# Designing a minibinder against shikimate kinase

A tyrosine on a helix of the target meets the starting binder in two ways, packing against it and hydrogen bonding to its backbone. The target is shikimate kinase from unclassified Candidatus Saccharibacteria, and the binder is an 80-residue helical protein. All structures and binding outcomes here are a model's predictions, and none has been measured.

Target: MKLLFLYGPPASGKLTIAEKLSQTTGIPLFHNHLSRNLVKDIYRDATRQHYGLVDRIRYDVLDYCSQHGTDLIFTYVYEGEEEDDEDIRKFTEIITRNQGTITFIELTANREDLIKRANSESRRKQKKLIDPAKMARITENMNKYSISFVDALKINTSELNPDEAVTLIRQKIKL

Starting binder: MKELLDEFYKRVDGFESRMEVVDEFEDFMKEHEDEFKEFLKGKTDEEIDEFLDDLVIKLLFKGRKSLKKFMRELLDEFRR

Predicted starting complex, target first:
Amino acid sequence: MKLLFLYGPPASGKLTIAEKLSQTTGIPLFHNHLSRNLVKDIYRDATRQHYGLVDRIRYDVLDYCSQHGTDLIFTYVYEGEEEDDEDIRKFTEIITRNQGTITFIELTANREDLIKRANSESRRKQKKLIDPAKMARITENMNKYSISFVDALKINTSELNPDEAVTLIRQKIKL
Amino acid sequence: MKELLDEFYKRVDGFESRMEVVDEFEDFMKEHEDEFKEFLKGKTDEEIDEFLDDLVIKLLFKGRKSLKKFMRELLDEFRR
């Protein structure tokens, strides 16, 4: 199986590009919020007591799909913390132990473009941070959003619109 | 304080990024500066850690250790 692992700074277009890639390839999308939303729907006010279930769902879905040869597109919020690195190592172990491959796809963008995108309709609908001044502060250190220990396909979303980005991804990974 | 934080939880409900949550928490603290300074008055380090443990659990956020660390740094600035 093949895991297409999309990551990048806030407002880099992770979900938009992942959705378009899924639509054009037929590869199912397992995005960052699905596990969290499932636990919230089940436990509502008690959800905090079941946070461990969020991680269990995420790891179990990856493990099950890798065992059954099911390709996945996966989105992740990487912010340069040790907890993120632990997750990357765990995902890599799960996929490789089942003889799968993981392709890291880093969405890059100029900080100025991320600030301009902060107040987009898609971010408002997802109830994300939308204030450009706040976006400027959280993107002051862009290096936090790059995984330093993987070989990533870098897709510059300041130069490519979402359709162009998907086309380039498909060419590079032969989809 | 707990009722005040209900507003904060609503603000960050869709956030995926620790950096977004921390930045919003700083703004929220500044908006409610008097309430936070009064709440922190006389609190021990252990009491602040317990407060933050409860707060980050309610956010349902991956990376809770790093989130707690960043929020603690903000609260420590208010205590000075």

Besides that tyrosine, Tyr51, the target offers an acidic patch (Glu79, Glu81, Glu83, Asp84) and a basic face (Arg123, Lys128, Lys134, Arg137) around Leu129 and Ile138. Edits are always in the binder. Each mutant is compared with the parent, the best design so far.

## E24L/F61S/S66E

This mutant is far less likely to bind, by the model, which cannot place it reliably. In the parent, Glu24 pairs with target Lys134, Phe61's backbone bonds to target Tyr51, and Ser66 bonds to target Glu83. Losing a salt bridge and bringing glutamate to the acidic patch could both hurt, but the edits cannot be separated.

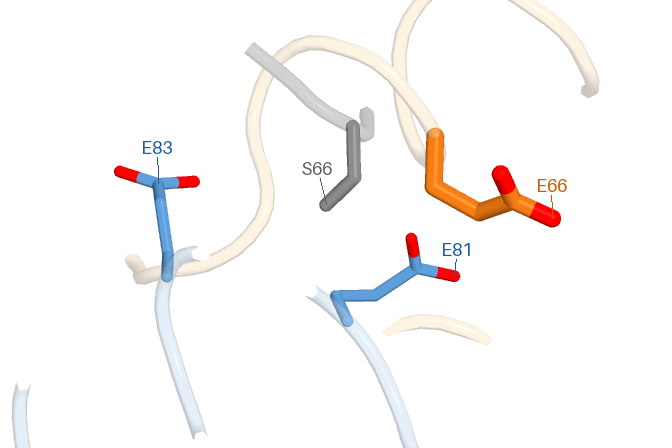
S66E near target Glu81 and Glu83, with the old side chain gray, the new one orange and target residues blue. Only one of the repeated predictions is pictured each time, with dashes for its possible hydrogen bonds; the text goes by what most predictions agree on, which may be fewer bonds.

## F15W/D54Y/F70R

The combination is predicted to be harmless, with no real gain, so it is not kept. Trp15 covers target Lys128 and Leu129 as phenylalanine did, and position 54 makes no steady contact either way. Arg70 gains a salt bridge to target Glu81 but sits near target Lys144, so attraction and repulsion may offset each other.

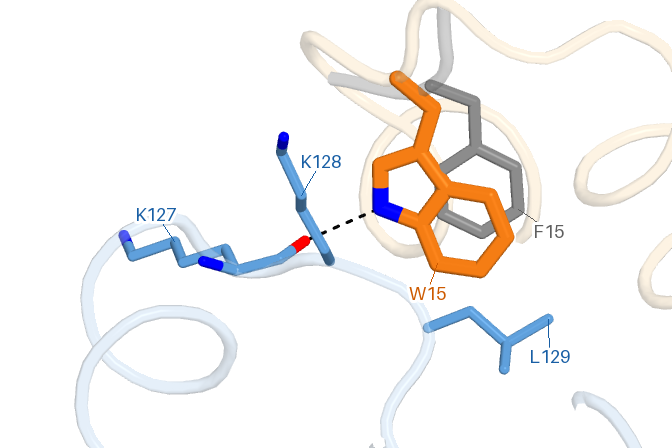
F15W beside target Lys127, Lys128 and Leu129.

## I57S

Predicted affinity is essentially unchanged, and the parent stays. Ile57 lies against target Arg48, which the shorter serine hardly reaches. Meanwhile binder Lys62 trades target Asp84 for Asp87. The isoleucine's packing seems dispensable.

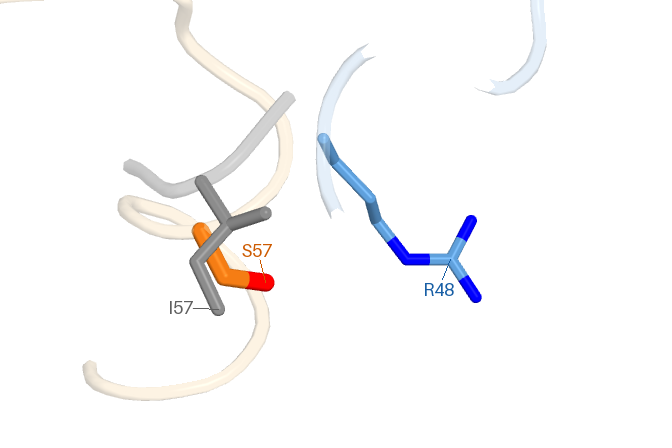
I57S beside target Arg48.

## R18W

This single edit is predicted to be very harmful, and no dependable complex emerges. Arg18, on binder helix 2, forms salt bridges with target Glu79, Glu83 and Asp84. Tryptophan is bulky and neutral, so it probably cannot satisfy these clustered carboxylates.

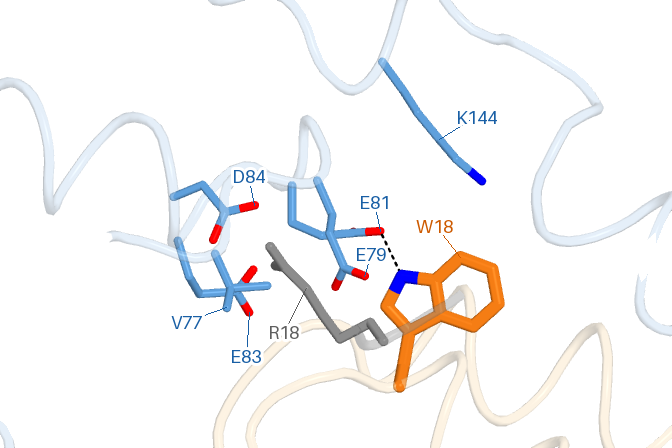
R18W among target Glu79, Glu81, Glu83 and Asp84.

## M19A

Predicted affinity increases, and this mutant becomes the parent. Met19 packs against target Ile138 and Lys144. Alanine gives up Lys144 but keeps Ile138 and the backbone bond to target Glu79, while binder Glu20 gains packing on target Pro10. A smaller side chain may let helix 2 settle more comfortably.

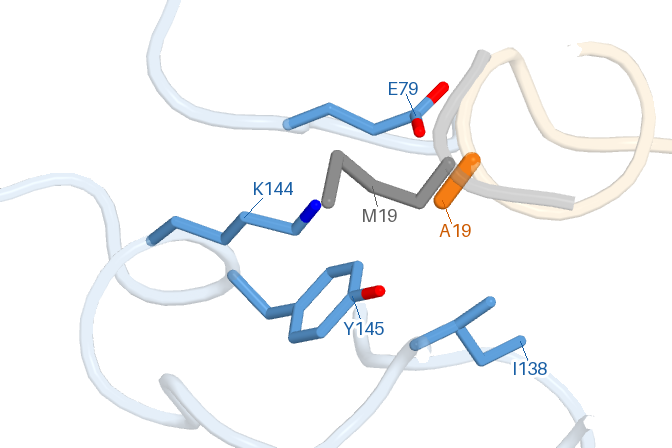
M19A near target Glu79, Ile138, Lys144 and Tyr145.

## D23S/R64F/S66A

Together these edits are predicted to be helpful, and all are carried forward. Phe64 keeps arginine's packing on target Tyr51 without putting a positive charge near target Arg48. Ala66 loses a side-chain hydrogen bond to target Glu83 but retains the backbone one. Ser23 gives up aspartate's salt bridges to target Lys134 and Arg137. Relief of repulsion is a plausible source of the gain, though no edit is tested alone.

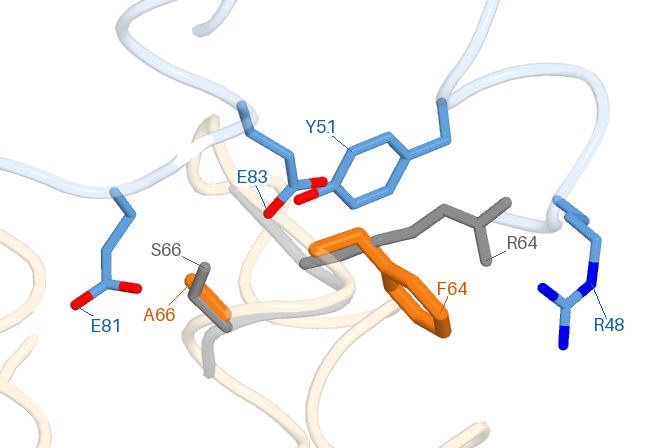
R64F and S66A with target Arg48, Tyr51, Glu81 and Glu83.

## F15M/R18L/E24K/K62L

Predicted affinity decreases sharply, and the model finds no convincing placement. The edits remove the charges by which Arg18 and Lys62 pair with target Asp84, reverse the charge facing target Lys134, and replace the ring lying on target Leu129. Given R18W, losing Arg18 might alone be enough.

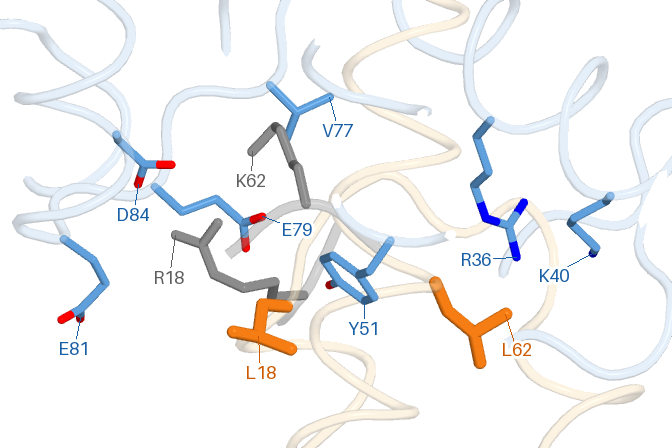
K62L and R18L laid onto the earlier design's pose, near target Tyr51, Val77, Glu79 and Asp84.

## L60Q/G63H/K65F

By the model, this mutant is less likely to bind. Leu60, in a binder loop, nestles among target Arg36, Lys40, Ala46 and Tyr51, whereas polar glutamine keeps only the Lys40 packing. His63 adds a hydrogen bond to target Asp87, and Phe65 meets target Glu83 as lysine did. Lost hydrophobic packing at position 60 is a reasonable suspect.

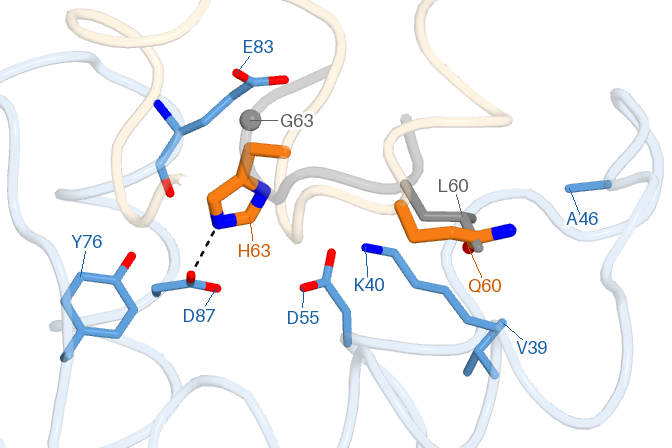
L60Q and G63H near target Lys40, Ala46, Glu83 and Asp87.

## D13Q/R18N/L60M

These edits are predicted to be strongly harmful. Gln13 loses aspartate's salt bridge to target Lys40. Asn18 keeps the backbone bond to target Glu79 but cannot form the salt bridge to Asp84. Met60 fills much of leucine's place, though it misses target Tyr51. The lost charge pairs seem the likelier cause.

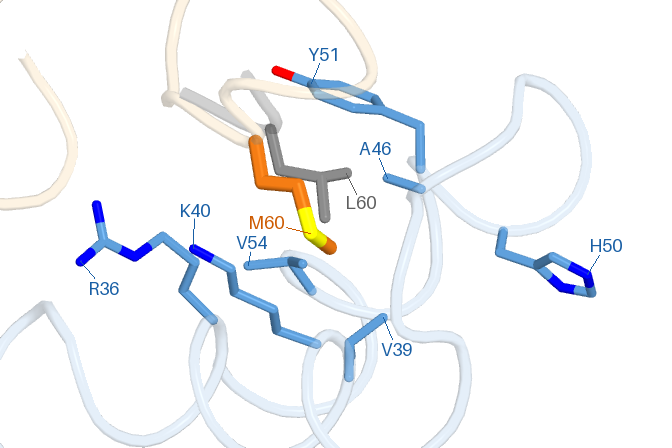
L60M among target Arg36, Val39, Lys40, Ala46 and Tyr51.

## F61L

This edit is predicted to be harmless, but it offers no advantage and is dropped. Leucine loses the ring's packing on target His33 and Arg36 while preserving the bond to target Tyr51. That bond uses the binder's backbone, which may explain the tolerance.

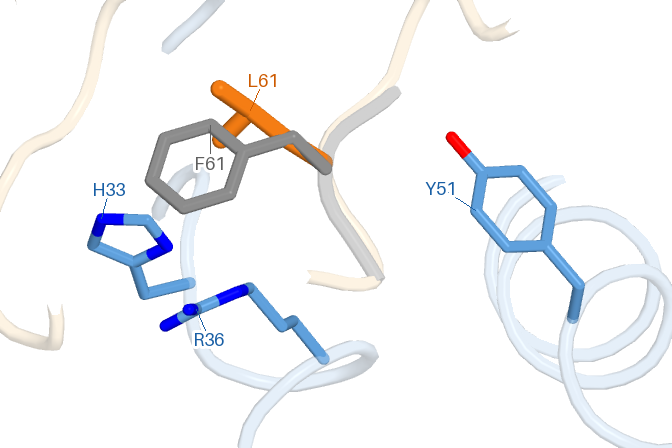
F61L near target His33, Arg36 and Tyr51.

## R18N/K65F/A66L

The model rates this mutant much less likely to bind and gives it no reliable position. Arg18's charge again leaves the target's acidic patch. Lys65 and Ala66, whose backbones bond to target Glu83, become large hydrophobic residues, which may further disfavor this polar surface.

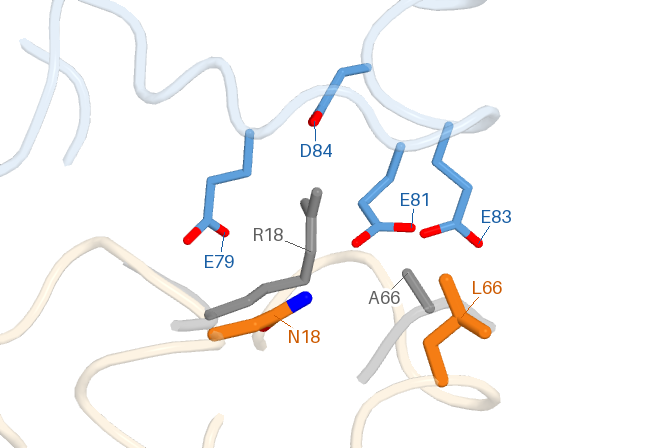
R18N and A66L near target Glu79, Glu81, Glu83 and Asp84.

## I57S/K62P/F70H/L74V

Predicted affinity increases, making this the new parent. Ser57 now hydrogen bonds to the backbone of target Arg48, and His70 bonds to target Glu81 where phenylalanine only packed. Binder Phe64 gains packing on Arg48, while position 74 still has no steady contact.

Pro62 abandons lysine's contacts with target Tyr76, Val77 and Asp84, so these are evidently not essential. Proline may stiffen the loop, but the credit belongs to the set, and I57S alone made no difference earlier.

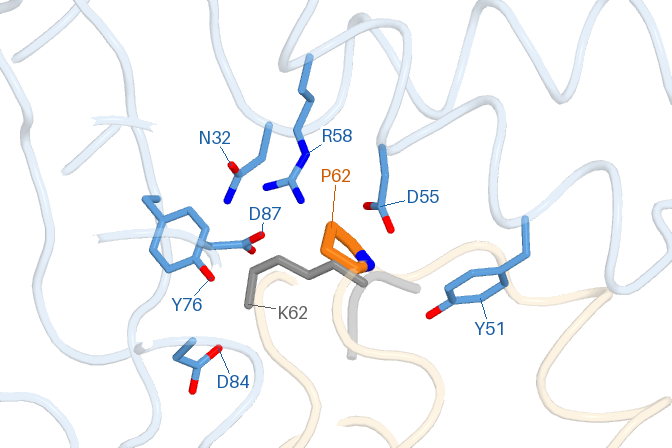
K62P near target Tyr51, Arg58, Tyr76 and Asp84.

## S17I

The edit is predicted to be harmful, and Ser17 stays. Serine only grazes the target, whereas isoleucine packs against its Pro10, Val77, Glu79 and Tyr145. However, binder Glu20 loses its contact with Pro10. The added bulk may displace the start of helix 2, so more contact need not mean a better fit.

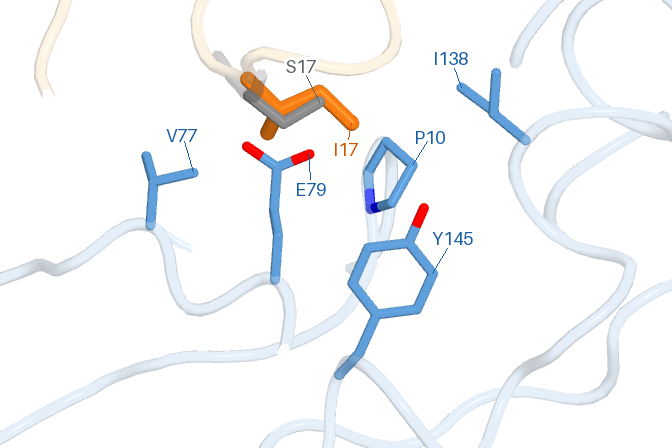
S17I among target Pro10, Val77, Glu79, Ile138 and Tyr145.

## K69R

Predicted affinity holds about level, so the parent is retained. Arginine forms a salt bridge with target Glu81, which lysine scarcely reaches. The contacts do not explain why this brings no gain.

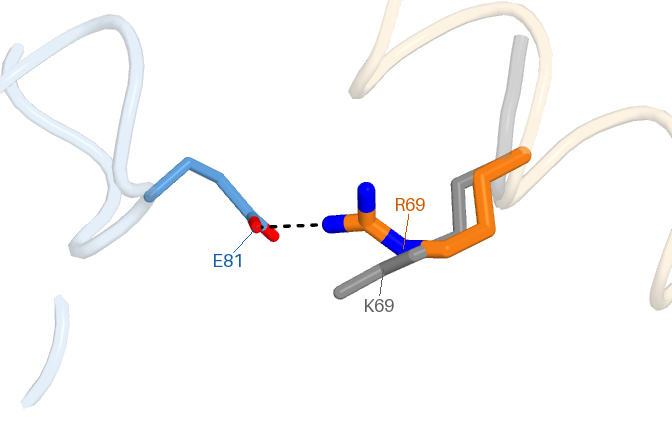
K69R beside target Glu81.

## G14R/D27E/L59Q/F64N

This mutant is predicted to be very harmful. Arg14 puts a positive side chain against target Lys127, in a loop that may need glycine's flexibility. Glu27 keeps its charge yet loses the salt bridges to target Lys134 and Arg137. Asn64 loses packing on target Arg48 and the backbone bond to Glu83, while Gln59 preserves the backbone bond to target Arg36. Several of these changes could share the blame.

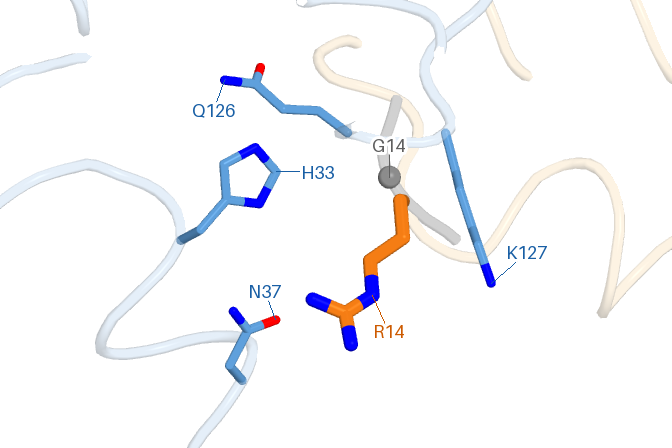
G14R near target His33, Asn37, Gln126 and Lys127.

## What the predictions favor

The best design carries M19A/D23S/I57S/K62P/R64F/S66A/F70H/L74V. By the model, it is far more likely to bind than the starting binder, and its interface is confidently predicted.

Final binder: MKELLDEFYKRVDGFESRAEVVSEFEDFMKEHEDEFKEFLKGKTDEEIDEFLDDLVSKLLFPGFKALKKHMREVLDEFRR

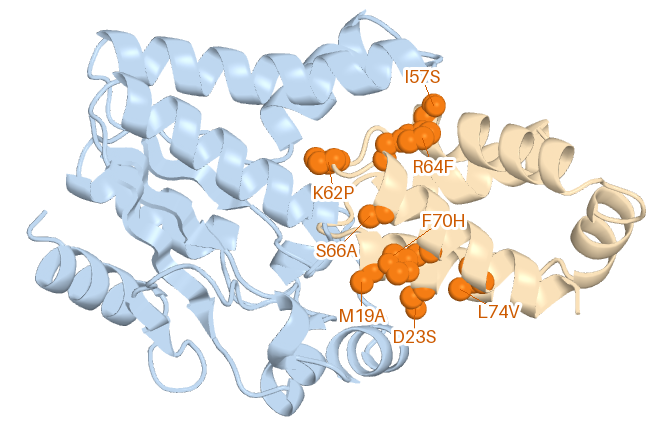
The final complex, with the target pale blue, the binder pale orange and side chains that differ from the start as orange spheres.

Above all, the predictions favor arginine at binder position 18, paired with target Glu79 and Asp84. Every mutant lacking it fares far worse, although only R18W tests this alone. The target's basic residues are met by binder acids: Asp13 at Arg36 and Lys40, Glu16 and Glu20 at Arg123, and Glu24 and Asp27 at Lys134. None of these acids is tested singly.

Around target Tyr51, the favored design has hydrophobic Leu60 and Phe64. Binder Phe15 covers target Leu129, where tryptophan also seems tolerated. Binder positions 61 and 64 to 66 bond to the target through their backbones, with a small side chain apparently suiting position 66.

Binder positions 17 and 19 do better small, as serine and alanine. The predictions argue against bulk there, against removing the charge at 18 and, more tentatively, against polar residues at 60 or a positive charge beside target Arg48.